# Antibody variants against 4a-hydroxytetrahydrobiopterin dehydratase

The target is 4a-hydroxytetrahydrobiopterin dehydratase from Bacteroidota.

Target sequence: MWKKEDQKLVREFTFNSFAAALAFIQEVGLLAEAHHHHPTIINTHSQVRLELTTHDADHTITGKDYALAEAIDSLEATDPASSRRQ

Starting antibody Fv, with its heavy (HC) and light (LC) chains each numbered sequentially: VH: QVQLVQSGAEVKKPGSSVKVSCKASGYTFTDYILSWVRQAPGQGLEYLGYIYPEPGTQNYNEKFKGRVTITADKSTSTAYMELSSLRSEDTAVYYCARDDDPNNNLDGPLVWGQGTMVTVSS VL: DVVMTQSPLSLPVTLGQPASISCRSSQSLVDSKEIIDLNWFQQRPGQSPRRLIYKASNRDSGVPDRFSGSGSGTDFTLKISRVEAEDVGVYYCMQTQFLRPTFGQGTKLEIK

The two are predicted to dock like this:
Amino acid sequence: MWKKEDQKLVREFTFNSFAAALAFIQEVGLLAEAHHHHPTIINTHSQVRLELTTHDADHTITGKDYALAEAIDSLEATDPASSRRQ
Amino acid sequence: QVQLVQSGAEVKKPGSSVKVSCKASGYTFTDYILSWVRQAPGQGLEYLGYIYPEPGTQNYNEKFKGRVTITADKSTSTAYMELSSLRSEDTAVYYCARDDDPNNNLDGPLVWGQGTMVTVSS
Amino acid sequence: DVVMTQSPLSLPVTLGQPASISCRSSQSLVDSKEIIDLNWFQQRPGQSPRRLIYKASNRDSGVPDRFSGSGSGTDFTLKISRVEAEDVGVYYCMQTQFLRPTFGQGTKLEIK
Repeated sequence: MWKKEDQKLVREFTFNSFAAALAFIQEVGLLAEAHHHHPTIINTHSQVRLELTTHDADHTITGKDYALAEAIDSLEATDPASSRRQ
Repeated sequence: QVQLVQSGAEVKKPGSSVKVSCKASGYTFTDYILSWVRQAPGQGLEYLGYIYPEPGTQNYNEKFKGRVTITADKSTSTAYMELSSLRSEDTAVYYCARDDDPNNNLDGPLVWGQGTMVTVSS
Repeated sequence: DVVMTQSPLSLPVTLGQPASISCRSSQSLVDSKEIIDLNWFQQRPGQSPRRLIYKASNRDSGVPDRFSGSGSGTDFTLKISRVEAEDVGVYYCMQTQFLRPTFGQGTKLEIK
């Protein structure tokens, strides 16, 4: 579940493997390009932390951040085996 | 002055839908989150969901996901909440409310509409 | 979703005496480093809700200074230093720290 933290929307994801985490990051990257809005992505082993904020609105949360968060959440709903990405 | 004016009271039958409007004035409609909150008679406040009018992003309370639809018409500065498959327990006053912060931090509803009574009865 | 639990649910108070209302969240609201998106609302009989406190401790404009908010983590408190007749109503806490906002059940304040 997305949480407000320090003027950012933040969510952490855990996967079964580093490869699954990287596959998820690639899908997030495609959504970010389509939305013309890009997250901070922090990956450590099988864990991914995403941070969403709008830099040109003085690093605050805007509708672009909420829209991207909803799109990212839809990836999880449509891929119940997200931990098995190759 | 910031104002939220809601549509009038409605009496509905079970199984039907209701659509409540909330016309905003006195501010830039697209800069603020609008929330919908309801209150059944003698009961507490219950959050339904919100919308960011630009680009039209919504978030819904899980309890109502699939029955509630929140929309916004930027050309008329009007938000809408539609609740489908009505039941008697949906009888409540429905409020729209505007968030505090023009930077959309969802800081909590500050300006409230007058409320719209929706009665669902056979 | 984050559950907000208020205590007490009914609060009879003598005029001029202090009142205290507790709100507990099912998850910590502290990770925002000094920013805690917890709100307190007052609803007088027959009226729309009115926000009193935002970010746990900040009074909104026009709210009397006898109202104060405090707390961090999972435990929050609304205090009224000296209850007046106009304070009758129901008080709600509400969190917006998580994207799905939630209210407490409400605390009905009455003059006894």

All structures and binding effects described here are predicted by computation rather than measured.

## CDR-H3, CDR-L1 and CDR-H2

Q: HC Asn103 grazes target Ile61 and Thr62, and LC Ser32 grazes target Glu5 and Asp6. What happens with aspartate in place of both?

A: The pair is computed to be unfavorable, so the starting design remains the running best. The variant cannot be placed reliably on the target, leaving no contacts to interpret.

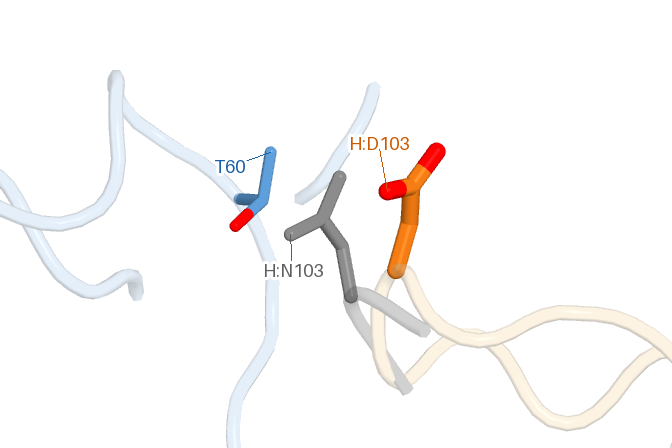
Aspartate in place of HC Asn103 near target Thr60, with the old side chain gray, the new one orange and the target blue. Dashes in these pictures mark polar contacts in a single prediction; the text goes by what most predictions agree on, which may be fewer bonds.

Q: HC Tyr52, in CDR-H2, rests against target Thr62, Gly63 and Tyr66, where a loop enters a helix. How does arginine fare in its place?

A: The computed effect is neutral, and tyrosine stays. Arginine still meets target Tyr66 and forms a salt bridge with Glu70, while HC Thr57 leaves target Ala67. The charge pair may just offset the lost packing.

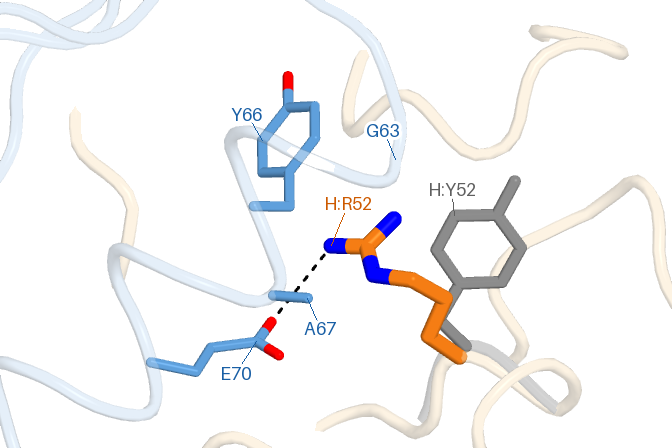
Arginine in place of HC Tyr52, with the old binder overlaid on the new pose, beside target Gly63, Tyr66, Ala67 and Glu70.

Q: What about isoleucine in place of HC Tyr52, against that same patch?

A: This is computed to be favorable and becomes the running best. Isoleucine packs against target Gly63 and Tyr66. HC Asn103 gains a backbone hydrogen bond with target Gly63, and HC Asn105 settles against target Ile61 and Tyr66. A compact hydrophobic side chain probably lets CDR-H3 come closer.

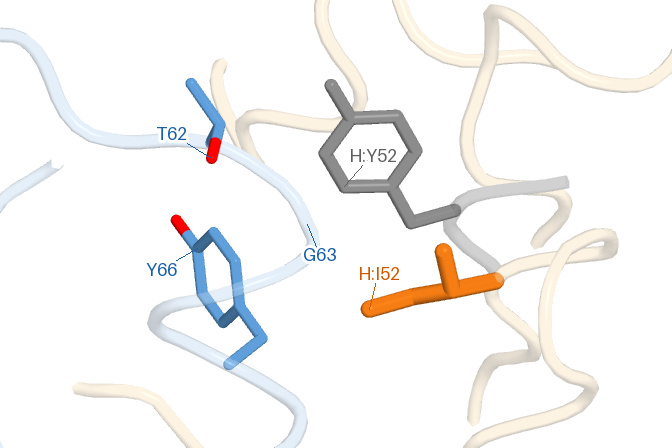
Isoleucine in place of HC Tyr52, beside target Thr62, Gly63 and Tyr66.

Q: HC Asn105 contacts target Ile61 and hydrogen-bonds to Tyr66, while LC Arg100 lies against target Met1. What follows from tyrosine in place of HC Asn105 and lysine in place of LC Arg100?

A: Together they are computed to change little, and neither is kept. Tyrosine contacts target Ile61 and hydrogen-bonds to Lys4, which loses its salt bridge with HC Asp107. The new lysine hardly reaches target Met1. Gains and losses plausibly cancel.

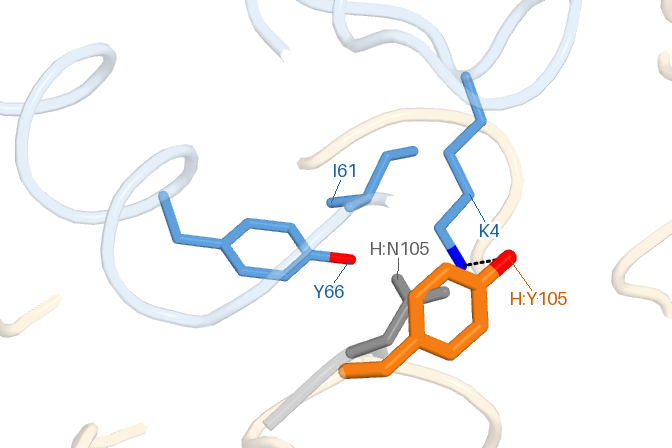
Tyrosine in place of HC Asn105, with target Lys4, Ile61 and Tyr66.

Q: LC Ser32 brushes the target's acidic Glu5 and Asp6. What does lysine do in its place?

A: It is computed to be neutral, so serine remains. Lysine only skims target Glu5 and forms no salt bridge, and LC Arg100 comes off target Met1. Nearness to an opposite charge seems insufficient here.

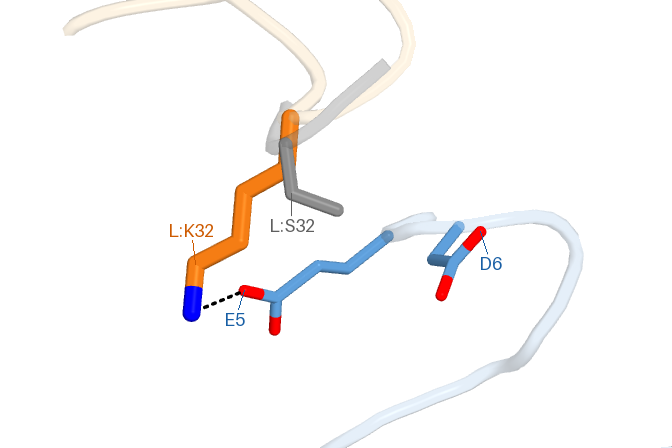
Lysine in place of LC Ser32, near target Glu5 and Asp6.

Q: HC Asn104 lightly touches target Thr62, Gly63 and Tyr66. How does isoleucine in its place compare?

A: The variant is computed to be about level with the running best and is set aside. Isoleucine packs against target Thr62 and Gly63, but losses elsewhere may balance this, including the backbone bond between HC Asn103 and target Gly63.

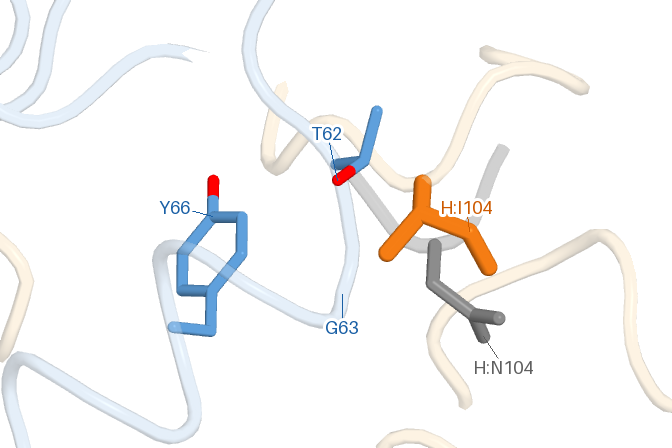
Isoleucine in place of HC Asn104, with target Thr62, Gly63 and Tyr66.

Q: HC Gln58 grazes target Glu70, and HC Asn103 bonds backbone to backbone with target Gly63. What comes of isoleucine in place of HC Gln58 plus aspartate in place of HC Asn103?

A: The combination is computed to be unfavorable and is dropped. Isoleucine stays peripheral, aspartate lacks the backbone bond, and HC Asn105 loses its hydrogen bond to target Tyr66. This suggests a loosened CDR-H3, although the substitutions are not separated here.

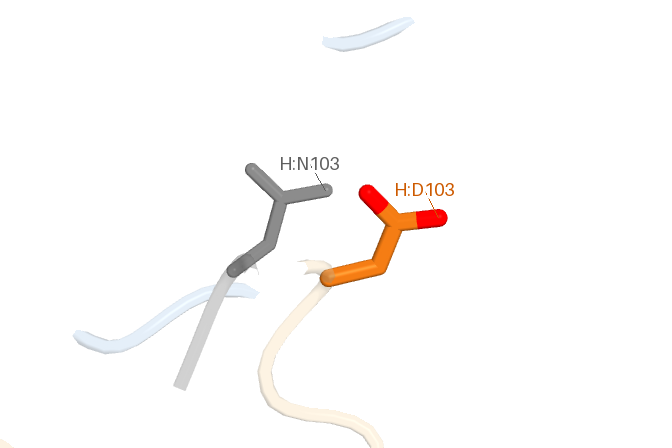
Aspartate in place of HC Asn103, with no target residue close enough to draw.

## The light chain and the target's N-terminal strand

Q: LC Phe98, in CDR-L3, lies against target Met1 and Lys3, while HC Gln58 scarcely reaches target Glu70. What happens with tryptophan in place of LC Phe98 and threonine in place of HC Gln58?

A: The pair is computed to be favorable, and both join the running best. Each new residue keeps its predecessor's contacts. LC Ser32 gains hydrogen bonds to target Glu5, while HC Asn59 loses its bond to target Glu70. The larger ring may cover the target's N-terminus better, but neither substitution can be credited alone.

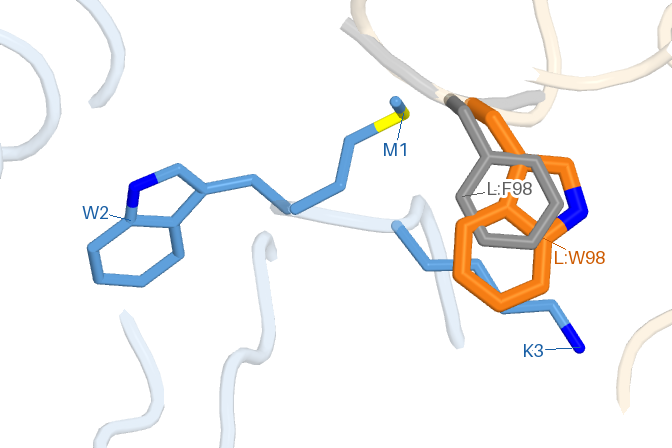
Tryptophan in place of LC Phe98, with target Met1, Trp2 and Lys3.

Q: LC Ser32 now hydrogen-bonds to target Glu5. What is the effect of glycine in its place?

A: Little change is computed, and serine stays. Glycine has no lasting contact, and LC Arg100 leaves target Met1. The serine's bonds are probably worth little, as is common where water competes for them.

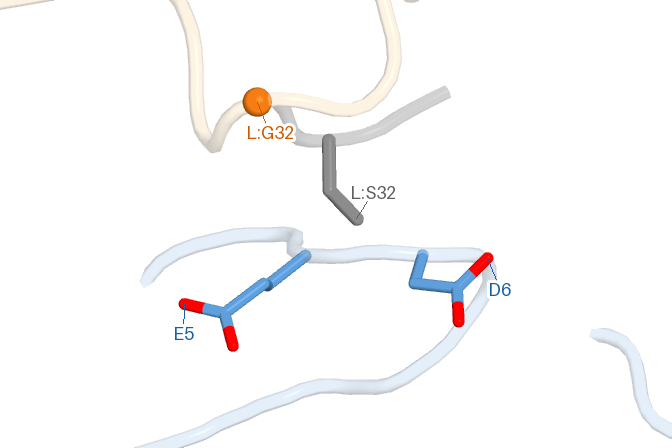
Glycine in place of LC Ser32, near target Glu5 and Asp6.

## The heavy chain along the target helix

Q: HC Thr57 sits against Ala67 and Glu70 of the target helix. How does arginine fare in its place?

A: Arginine is computed to be unfavorable and is not kept. It hydrogen-bonds to target His35 and packs against Ala67 and Ala71, while HC Asn59 regains its bond to target Glu70. These contacts do not readily explain the result; confining a long, flexible side chain may be costly.

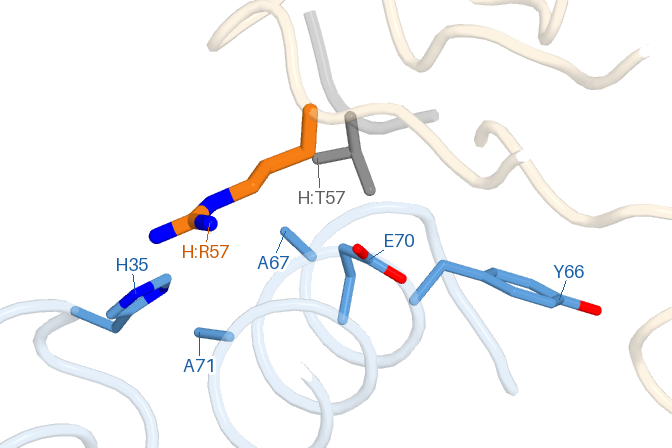
Arginine in place of HC Thr57, among target His35, Tyr66, Ala67, Glu70 and Ala71.

Q: HC Ile52 contacts target Gly63 and Tyr66. What does histidine do in its place?

A: The computed effect is unfavorable, so isoleucine remains. Histidine retains only target Tyr66. Other losses include the bond from HC Asn103 to target Gly63 and the salt bridge from HC Asp107 to target Lys4. A polar ring seems to seat the neighboring loop less well than isoleucine does.

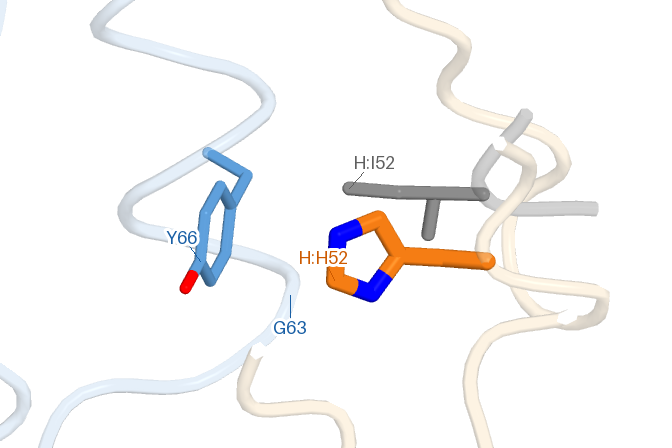
Histidine in place of HC Ile52, beside target Gly63 and Tyr66.

Q: HC Asn103 rests on target Thr62 and bonds to the Gly63 backbone. What happens with aspartate in its place as the only substitution?

A: On its own it is computed to be unfavorable, and asparagine stays. Aspartate merely grazes target Ile61, and HC Asn105 stops packing against target Tyr66. New hydrogen bonds elsewhere apparently fail to compensate. A charged group may be harder to draw out of water here.

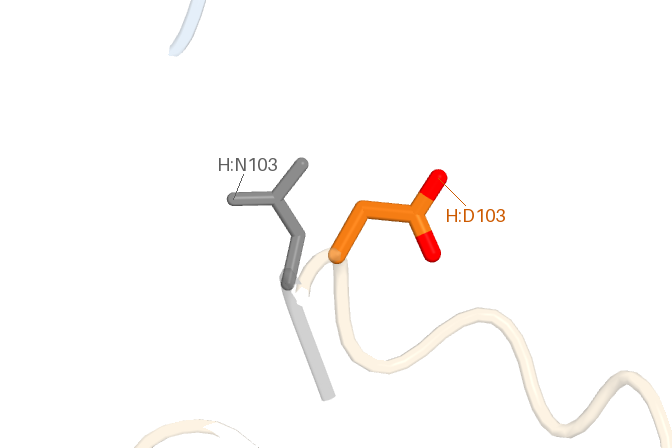
Aspartate in place of HC Asn103, with the old binder overlaid on the new pose and no target residue near enough to show.

Q: What about tyrosine in place of HC Thr57, which contacts target Ala67 and Glu70?

A: This variant is computed to be strongly unfavorable and is discarded. Tyrosine keeps target Ala67 and hydrogen-bonds to His35 but leaves Glu70, and HC Asn105 loses its bond to target Tyr66. Together with the arginine result, this suggests the site suits a small side chain.

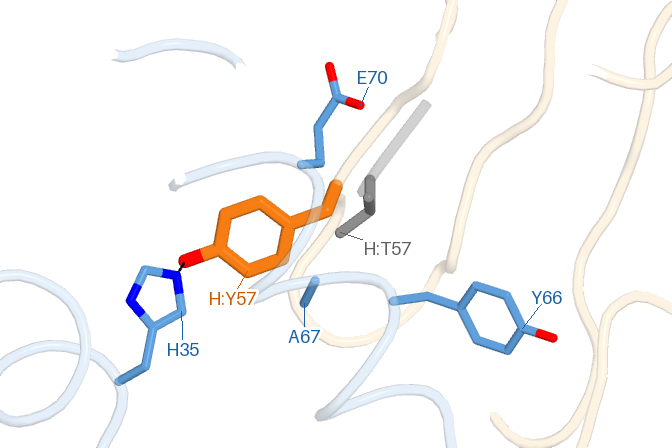
Tyrosine in place of HC Thr57, with target His35, Tyr66, Ala67 and Glu70.

Q: HC Pro55, in CDR-H2, makes no consistent target contact in the running best. What follows from tyrosine in its place?

A: Computed to be strongly favorable, this variant becomes the running best. Tyrosine lies across target Gly63, Lys64 and Ala67, and HC Thr58 gains hydrogen bonds to target Glu70, although HC Ile52 leaves target Gly63. Glycine and alanine likely offer a shallow helix surface that a flat ring covers well.

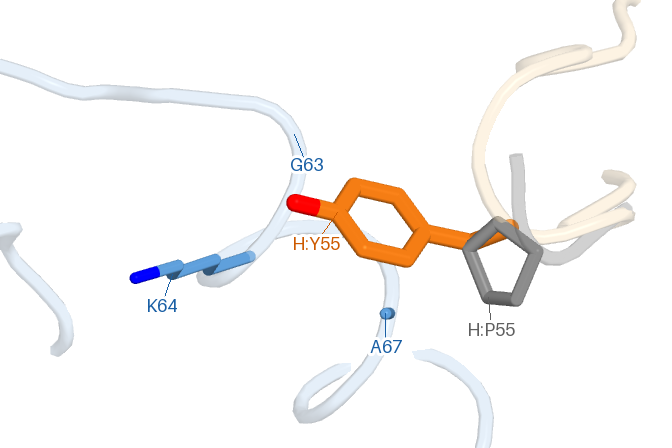
Tyrosine in place of HC Pro55, with target Gly63, Lys64 and Ala67.

## Loops across the strand and helix

Q: LC Ser32 now just brushes target Asp6. How does phenylalanine in its place compare?

A: It is computed to be unfavorable and is not kept. The ring finds no stable partner, so contacts explain little. Exposing a hydrophobic group beside acidic residues may carry a cost.

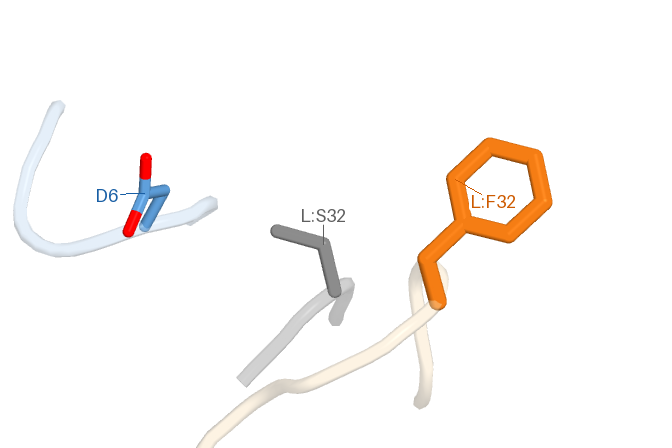
Phenylalanine in place of LC Ser32, near target Asp6.

Q: HC Tyr55 covers target Gly63, Lys64 and Ala67, and LC Trp98 covers target Met1 and Lys3. What comes of glutamate in place of HC Tyr55 with phenylalanine in place of LC Trp98?

A: The computed result is strongly unfavorable, and both are rejected. Each touches the same residues as before, but HC Thr58 loses its bonds to target Glu70, and HC Asn103 its bond to target Gly63. Glutamate is probably a poor stand-in for a ring, though the smaller LC residue may contribute too.

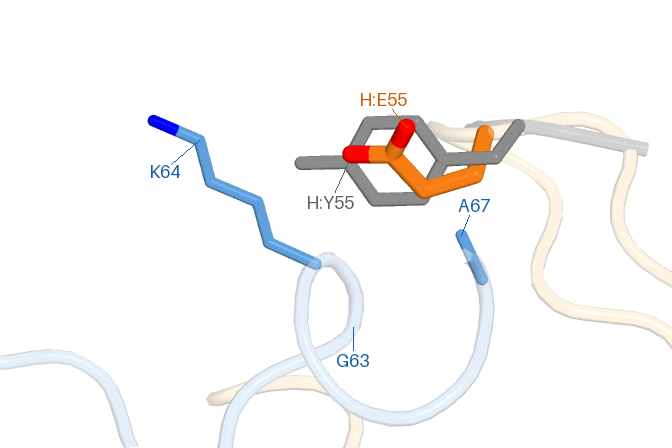
Glutamate in place of HC Tyr55, with target Gly63, Lys64 and Ala67.

Q: HC Leu106, in CDR-H3, packs against target Tyr66 and hydrogen-bonds through its backbone to target Lys4 and Tyr66. What does glutamate do in its place?

A: Glutamate is computed to be strongly unfavorable, so leucine stays. The backbone bonds survive, but the packing goes, along with the salt bridge from LC Asp37 to target Lys4 and the bonds from HC Thr58 to target Glu70. The site appears to need a hydrophobic side chain despite the nearby lysine.

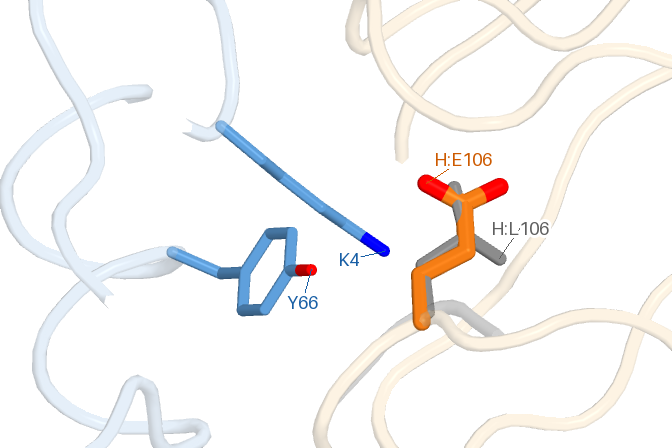
Glutamate in place of HC Leu106, with target Lys4 and Tyr66.

Q: The backbone of LC Thr96 hydrogen-bonds to target Lys4. What happens with glutamate in place of this threonine?

A: The substitution is computed to be roughly neutral and is not carried forward. Glutamate only grazes target Lys4, and HC Thr58 loses its side-chain bond to target Glu70. The contacts do not explain why these losses are tolerated.

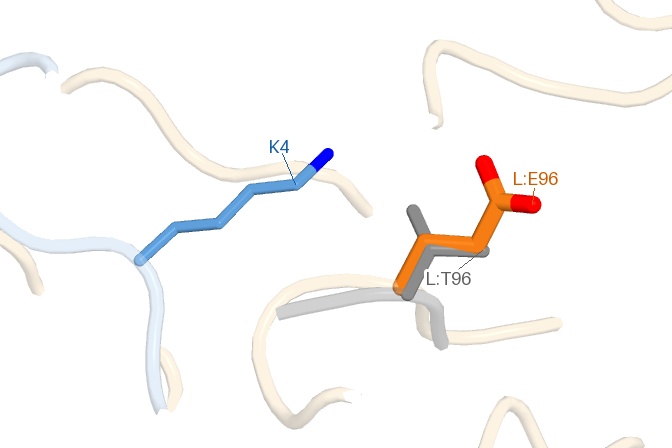
Glutamate in place of LC Thr96, near target Lys4.

## The whole interface

The best design overall carries HC Ile52, Tyr55 and Thr58 with LC Trp98, and is computed to be far more favorable than the start.

Its sequence: VH: QVQLVQSGAEVKKPGSSVKVSCKASGYTFTDYILSWVRQAPGQGLEYLGYIIPEYGTTNYNEKFKGRVTITADKSTSTAYMELSSLRSEDTAVYYCARDDDPNNNLDGPLVWGQGTMVTVSS VL: DVVMTQSPLSLPVTLGQPASISCRSSQSLVDSKEIIDLNWFQQRPGQSPRRLIYKASNRDSGVPDRFSGSGSGTDFTLKISRVEAEDVGVYYCMQTQWLRPTFGQGTKLEIK

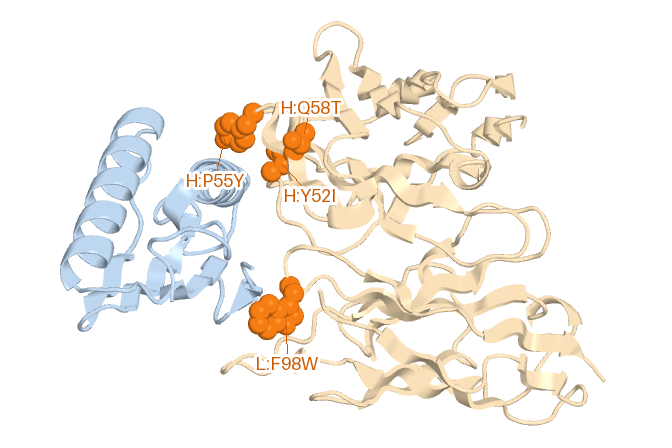
The final complex, with the target pale blue, the binder pale orange and side chains that differ from the start as orange spheres.

Along the target helix, the predictions favor a compact hydrophobic residue at HC 52, an aromatic ring at HC 55 and a small residue at HC 57. They also favor neutral HC Asn103 beside target Gly63 and hydrophobic HC Leu106 on target Tyr66, which HC Tyr50 and Asn105 help surround.

At the target's N-terminal end, the modelled interface rests on backbone bonds from LC Gln97 and Leu99 and a salt bridge from LC Asp37 to target Lys4. An aromatic residue at LC 98 covers target Met1 and Lys3, though the evidence for tryptophan comes only from paired substitutions.

The predictions argue against acidic residues at HC 103, HC 106 and probably HC 55, as well as histidine at HC 52, bulk at HC 57 and phenylalanine at LC 32. Overall, they favor well-fitted, uncharged side chains over added charges.